# Exploring a minibinder against an LprI family protein from Kaistia

The target is a lysozyme inhibitor LprI family protein from Kaistia, with this sequence: MLIWKSSAAAAILLALVTAAPASAQPAADAAATDPIDAELSRCLDSKDGESTAGMLVCLDAAYAAWDKELNTTYQALFKSLDSKSRGLLKRSQRQWVAFRDAERKFWQAPWTAGRGTLINVTLDQANVDLVKSRVLALRSYSNP

The starting minibinder is: SEEEWAKRVVREFLEDAKRRGIEGIEAIQLEFREFIKEKGYNEYYWLLIRVLVEEMKKEAERAA

Every structure and binding change here is a computer prediction, not a measurement.

## 1. Glu26→Tyr

The binder's Glu26, on helix 2, rests against the target's Ala53, Gly54 and Val57, near the like-charged Asp48. True or false: with Glu26→Tyr, predicted binding falls below the starting design's?

True, it falls, and the variant has no reliable placement. Removing a like charge sounds helpful, but a bulky ring may fit poorly here. The starting design remains the running best.

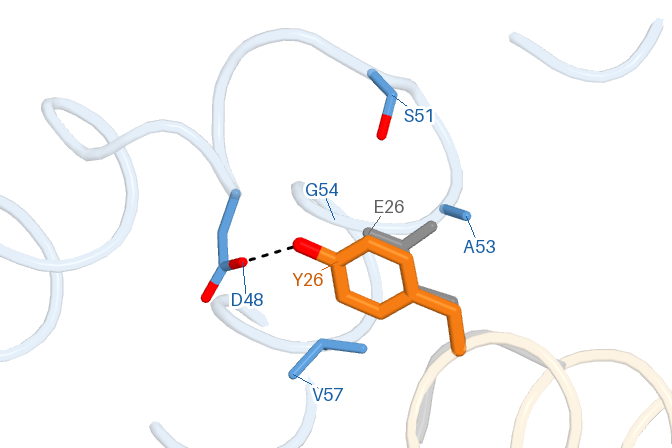
Glu26→Tyr near the target's Asp48, Ala53 and Gly54, with the old side chain gray, the new one orange and target residues blue. Throughout, dashed lines are the polar contacts of just the one model drawn; the text follows the consensus of the predictions, so the two can differ.

## 2. Ile25→Thr and Gln29→Phe

On helix 2, Ile25 and Gln29 both touch the target's Val57, and Gln29 hydrogen-bonds to Asp60. Would swapping in Ile25→Thr and Gln29→Phe be an upgrade?

Yes, a large predicted upgrade, and both mutations enter the running best. Thr25 still touches Val57, Phe29 lies against Val57 and Asp60, and the binder's loop residue Asn42 gains a backbone hydrogen bond to the target's Gln108. The ring may cover the surface better, but neither mutation can be credited alone.

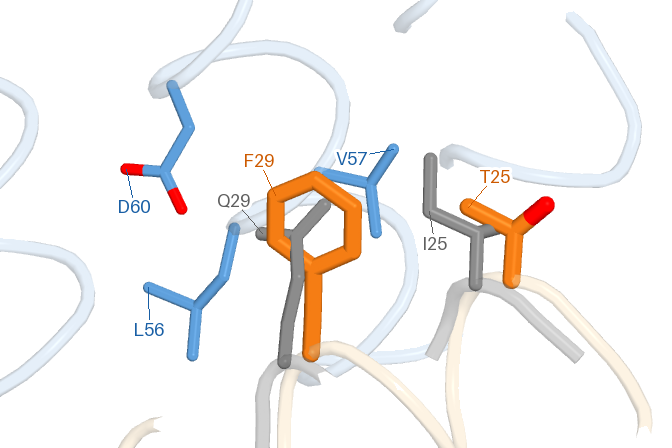
Ile25→Thr and Gln29→Phe beside the target's Leu56, Val57 and Asp60.

## 3. Glu26→Arg

Glu26 now hydrogen-bonds to the target's Ser51, while staying close to Asp48, Ala53 and Gly54. Does Glu26→Arg increase binding, decrease it or leave it unchanged?

Predicted binding decreases sharply, with no dependable pose. Arginine could in principle pair with Asp48, but glutamate's fit and its bond to Ser51 seem to matter more. Glu26 stays.

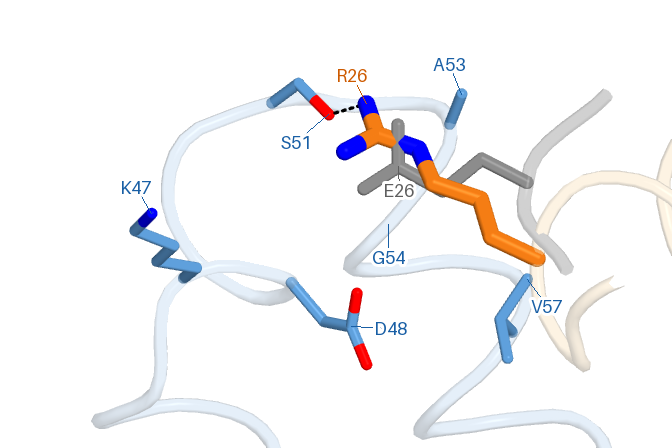
Glu26→Arg near the target's Lys47, Asp48 and Ser51.

## 4. Arg33→Lys

Arg33, further along helix 2, leans on the target's Leu56 and forms a salt bridge with Asp124. What would happen to binding with Arg33→Lys?

It would likely improve, so Lys33 joins the running best. Lysine gives up those contacts for a salt bridge with the target's Asp60. Its slimmer tip may bring the positive charge to that aspartate more easily.

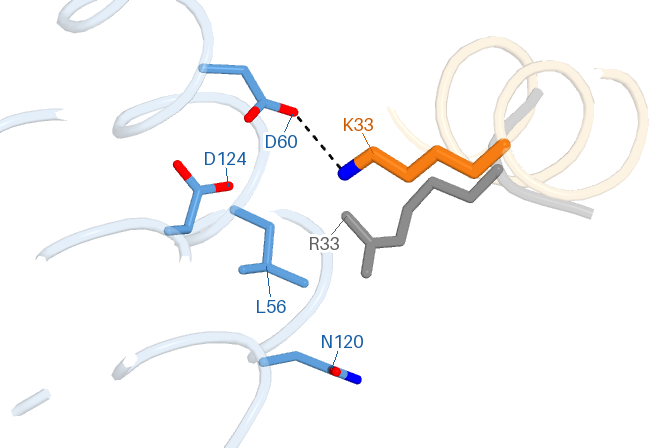
Arg33→Lys with the target's Leu56, Asp60 and Asp124.

## 5. Glu26→Leu and Phe29→Leu

Glu26 hydrogen-bonds to the target's Ser51 and the backbone of Gly54, while Phe29 covers Val57 and Asp60. True or false: with Glu26→Leu and Phe29→Leu, the binder no longer binds as well?

True, it is predicted to bind far less well and cannot be placed with confidence. Leucine can supply neither glutamate's hydrogen bonds nor a flat ring, and either loss could be responsible. Both mutations are dropped.

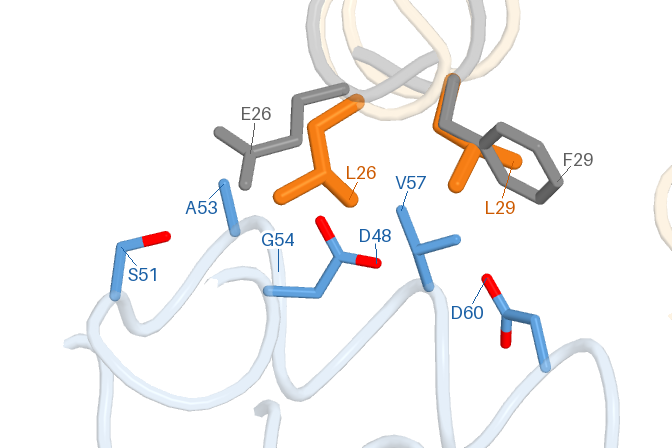
Glu26→Leu and Phe29→Leu overlaid on the earlier pose, by the target's Ser51, Gly54, Val57 and Asp60.

## 6. Ile49→Arg

Ile49, on helix 3, nestles against the target's Asp60 and Tyr63. Suppose someone swapped in Ile49→Arg: would that be an upgrade?

No, the model sees a steep downgrade and no convincing pose. Even beside an aspartate, a long charged chain probably cannot replace compact hydrophobic packing. Ile49 stays.

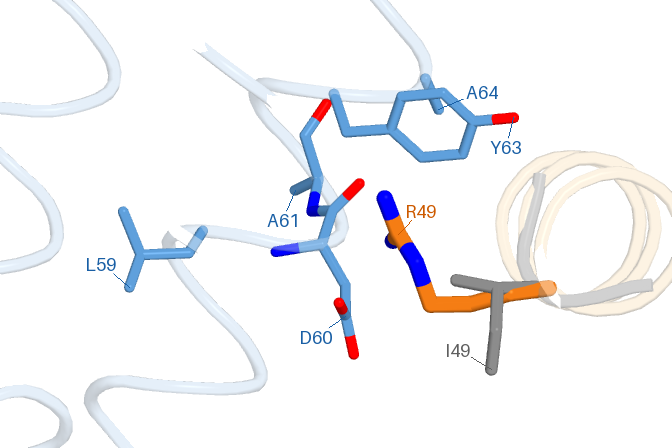
Ile49→Arg overlaid on the earlier pose, by the target's Asp60, Tyr63 and Ala64.

## 7. Leu30→Asn

Leu30, on helix 2, only grazes the target's Ala53. Is binding increased, decreased or unchanged by Leu30→Asn?

Greatly decreased, in the prediction, with the pose left uncertain. So light a contact doesn't explain this. Asparagine favors helices less than leucine and may unsettle the binder itself. Leu30 is kept.

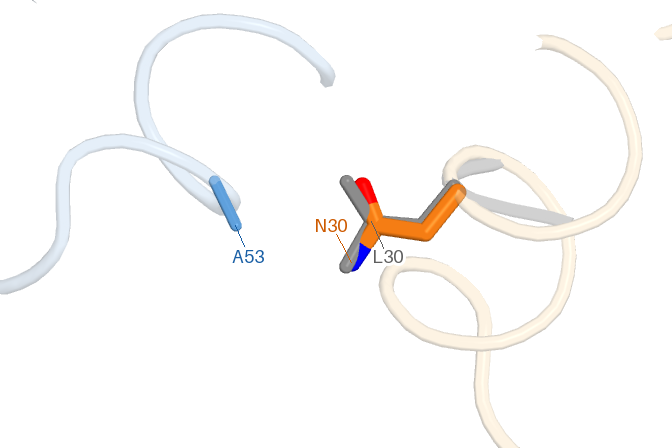
Leu30→Asn overlaid on the earlier pose, near the target's Ala53.

## 8. Lys33→His

Lys33 makes its salt bridge with the target's Asp60. Suppose Lys33→His were introduced: what would happen to binding?

It would probably weaken a great deal, and no trustworthy pose emerges. Histidine is shorter and mostly neutral, so it is unlikely to sustain the bridge. Lys33 remains.

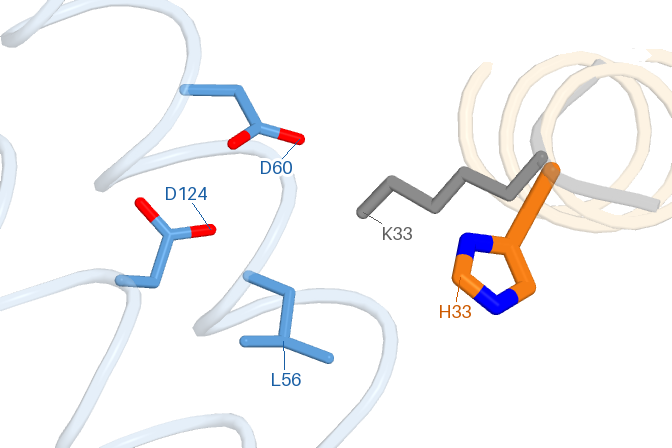
Lys33→His overlaid on the earlier pose, by the target's Leu56, Asp60 and Asp124.

## 9. Tyr45→Met and Val53→Asn

The binder's helix 3 brushes the target's Gln108 with Tyr45 and presses on Asp60, Ala61 and Ala64 with Val53. True or false: Tyr45→Met with Val53→Asn leaves it binding less well?

True, predicted binding drops heavily and the placement is unreliable. A polar amide plausibly suits the alanine patch poorly, though losing the tyrosine could also contribute. Neither mutation is kept.

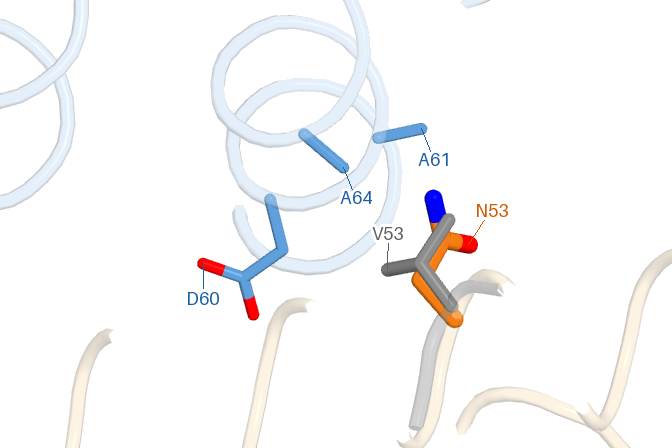
Val53→Asn overlaid on the earlier pose, by the target's Asp60, Ala61 and Ala64.

## 10. Trp46→Phe

Trp46, on helix 3, sits among the target's Tyr63, Arg104, Asp124 and Asn127, with a backbone hydrogen bond to Tyr63. Would Trp46→Phe be an upgrade?

No, it is a major predicted downgrade, without a settled pose. Phenylalanine is still aromatic, but its smaller ring probably underfills the site. Trp46 stays.

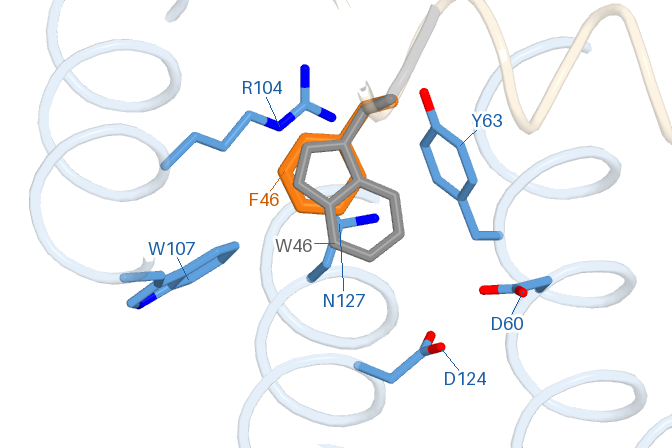
Trp46→Phe overlaid on the earlier pose, among the target's Tyr63, Arg104, Asp124 and Asn127.

## 11. Phe29→Trp

Phe29 lies across the target's Val57 and Asp60. How would you classify binding after Phe29→Trp: increased, decreased or unchanged?

Computed binding is much decreased, and the model cannot place the variant securely. The double ring may simply be too large for this spot, so the mutation is discarded.

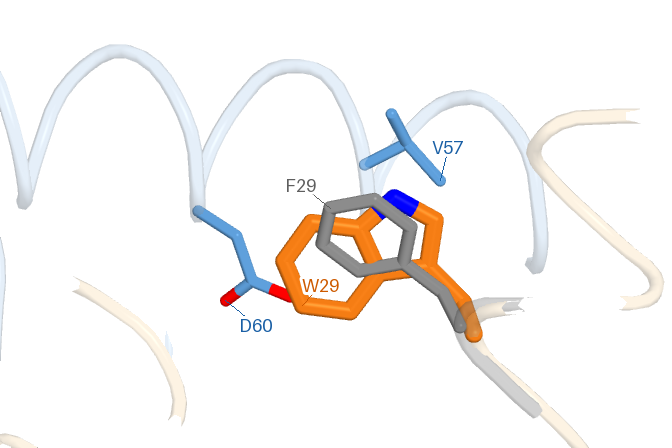
Phe29→Trp overlaid on the earlier pose, by the target's Val57 and Asp60.

## 12. Lys33→Tyr and Trp46→Gln

Lys33 pairs with the target's Asp60, and Trp46 fills the space by Tyr63 and Arg104. What would Lys33→Tyr together with Trp46→Gln do to binding?

It would probably weaken severely, with no credible pose. A positive charge and a large ring vanish together, so the blame cannot be divided. The running best is unchanged.

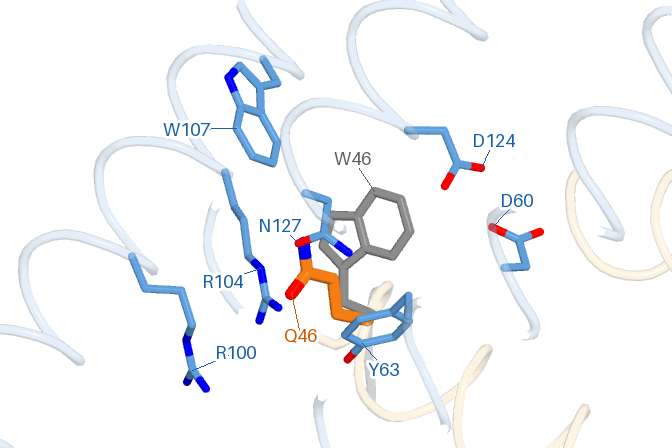
Trp46→Gln overlaid on the earlier pose, among the target's Tyr63, Arg104 and Trp107.

## 13. Trp46→Met

Trp46 still contacts the target's Tyr63, Arg104, Asp124 and Asn127. True or false: Trp46→Met lowers binding relative to the running best?

True, the prediction is far weaker and the pose doubtful. Methionine is hydrophobic, but a flexible chain seems a poor substitute for a broad, rigid ring. Trp46 is retained.

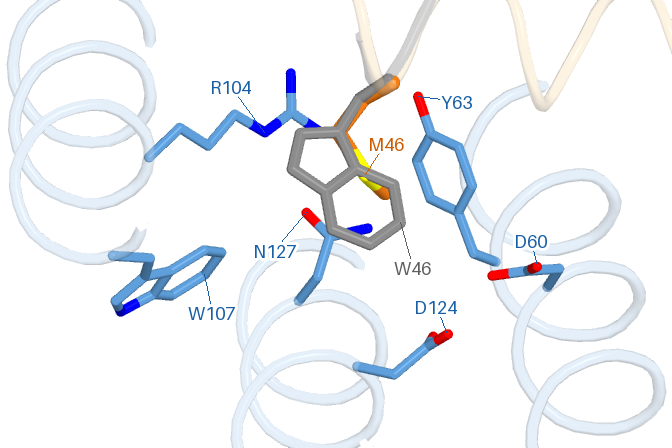
Trp46→Met overlaid on the earlier pose, among the target's Tyr63, Arg104, Asp124 and Asn127.

## 14. Phe29→His

Phe29 touches the target's Val57 and Asp60 without a hydrogen bond. Suppose Phe29→His were swapped in: is that an upgrade?

Yes, a predicted upgrade, and His29 becomes part of the running best. It keeps that packing and adds a hydrogen bond to Asp60. Histidine appears to combine the original glutamine's polarity with a ring small enough to fit.

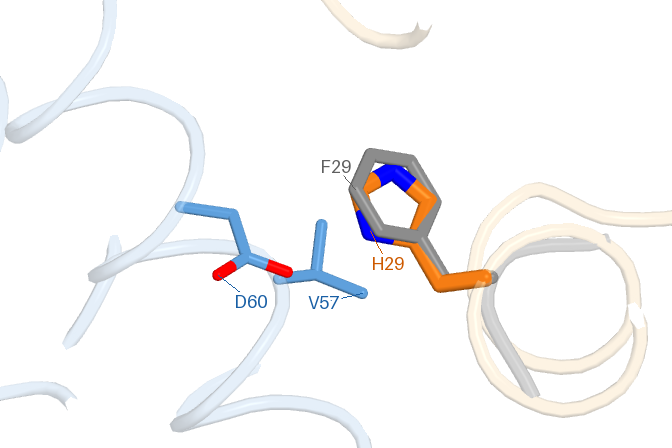
Phe29→His beside the target's Val57 and Asp60.

## 15. Val53→Leu

The binder's Val53 sits against the target's Asp60, Ala61 and Ala64. Does Val53→Leu leave binding increased, decreased or unchanged?

Strongly decreased, the model predicts, and no firm pose is found. Leucine is only a little longer, but that may be enough to push closely packed helices apart. Val53 stays.

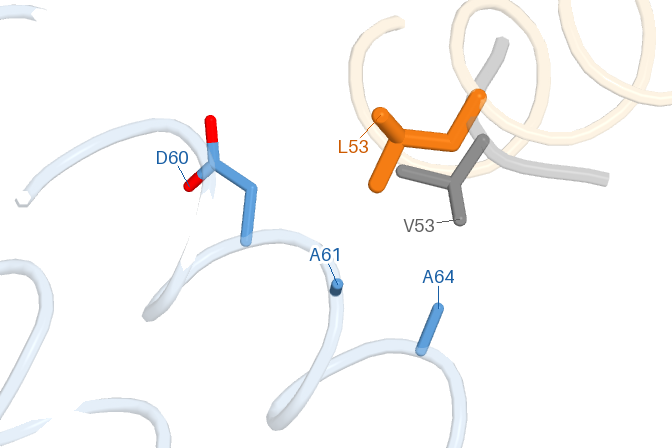
Val53→Leu beside the target's Asp60, Ala61 and Ala64.

## 16. Glu26→Leu and Tyr45→Phe

Glu26 hydrogen-bonds to the target's Ser51 and Gly54, while Tyr45 just skims Gln108. If Glu26→Leu and Tyr45→Phe were introduced, what would happen to binding?

It would probably weaken, and neither mutation is adopted. The binder takes a different pose, with Leu26 on the target's Leu123 and Asp124, and Phe45 on Asp60, Ala61 and Ala64. Losing glutamate's hydrogen bonds may free it to shift, though the pair obscures the cause.

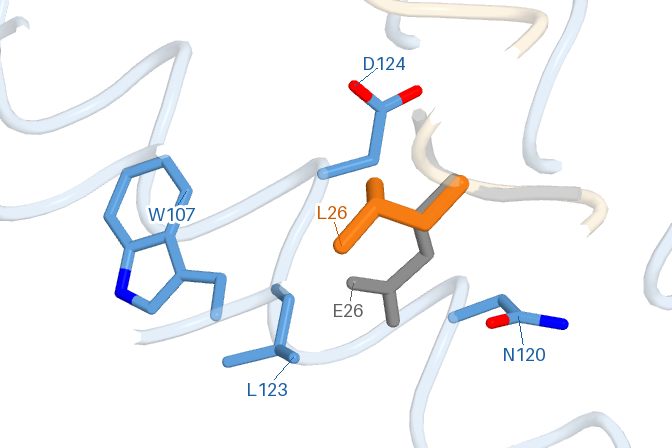
Glu26→Leu by the target's Leu123 and Asp124, with the old binder overlaid on the new pose.

## 17. Trp46→Phe alongside His29

With His29 in place, Trp46 keeps its contacts with the target's Tyr63, Arg104, Asp124 and Asn127. True or false: Trp46→Phe makes this binder bind less well?

True, far less well in the model, so Trp46 stays. Phe46 keeps the backbone bond to Tyr63, packs against Tyr63, Arg104 and Asn127, and reaches Trp107, but loses Asp124. Elsewhere, the binder's Leu30 settles onto the target's Ala53, and Asn42 loses its bond to Gln108. The smaller ring may let the binder sit slightly differently.

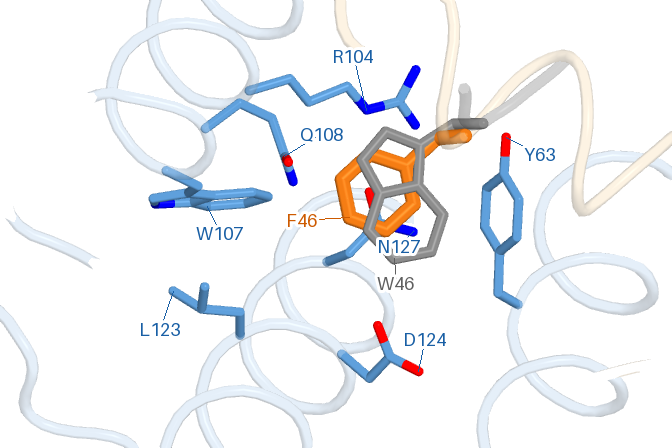
Trp46→Phe among the target's Tyr63, Arg104, Trp107, Asp124 and Asn127.

## 18. Ile49→His and Arg50→Gln

On helix 3, Ile49 touches the target's Asp60, while Arg50 lies along Tyr63 and Ala64 and forms a salt bridge with Asp67. Would Ile49→His with Arg50→Gln be an upgrade?

No, a large predicted downgrade, with no reliable placement. Glutamine cannot make the salt bridge and histidine may pack poorly, so either could be at fault. Both are left behind.

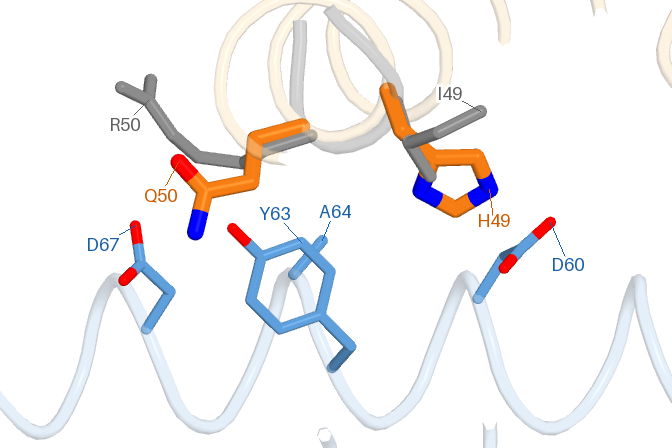
Ile49→His and Arg50→Gln overlaid on the earlier pose, by the target's Asp60, Tyr63, Ala64 and Asp67.

## What this target wants

The best design overall is variant 14, carrying Ile25→Thr, Gln29→His and Arg33→Lys. Its interface is modelled with confidence, and it is predicted to bind far better than the start.

Its sequence is: SEEEWAKRVVREFLEDAKRRGIEGTEAIHLEFKEFIKEKGYNEYYWLLIRVLVEEMKKEAERAA

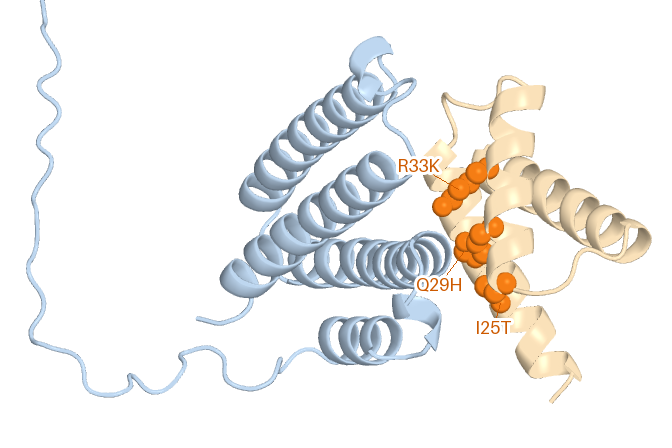
The final complex, with the target pale blue, the binder pale orange and side chains that differ from the start as orange spheres.

On the binder's helix 2, the predictions favor polar partners for the target's Asp60: a small hydrogen-bonding ring at 29 and lysine at 33. They also favor Glu26, which bonds to the target's Ser51 and Gly54 despite the nearby Asp48. Thr25 touches Val57, though its own contribution is untested.

On helix 3, they favor tryptophan at 46, against the target's Tyr63 and Arg104, and compact hydrophobic residues at 49 and 53, against the helix bearing Asp60 and Ala64. Arg50's salt bridge to Asp67 looks worth keeping, although that residue is never changed alone.

The predictions argue against shrinking Trp46, adding bulk at 26, 29 or 53, removing the charge at 33, or putting arginine at 49. Even Leu30, which hardly meets the target, seems best left alone.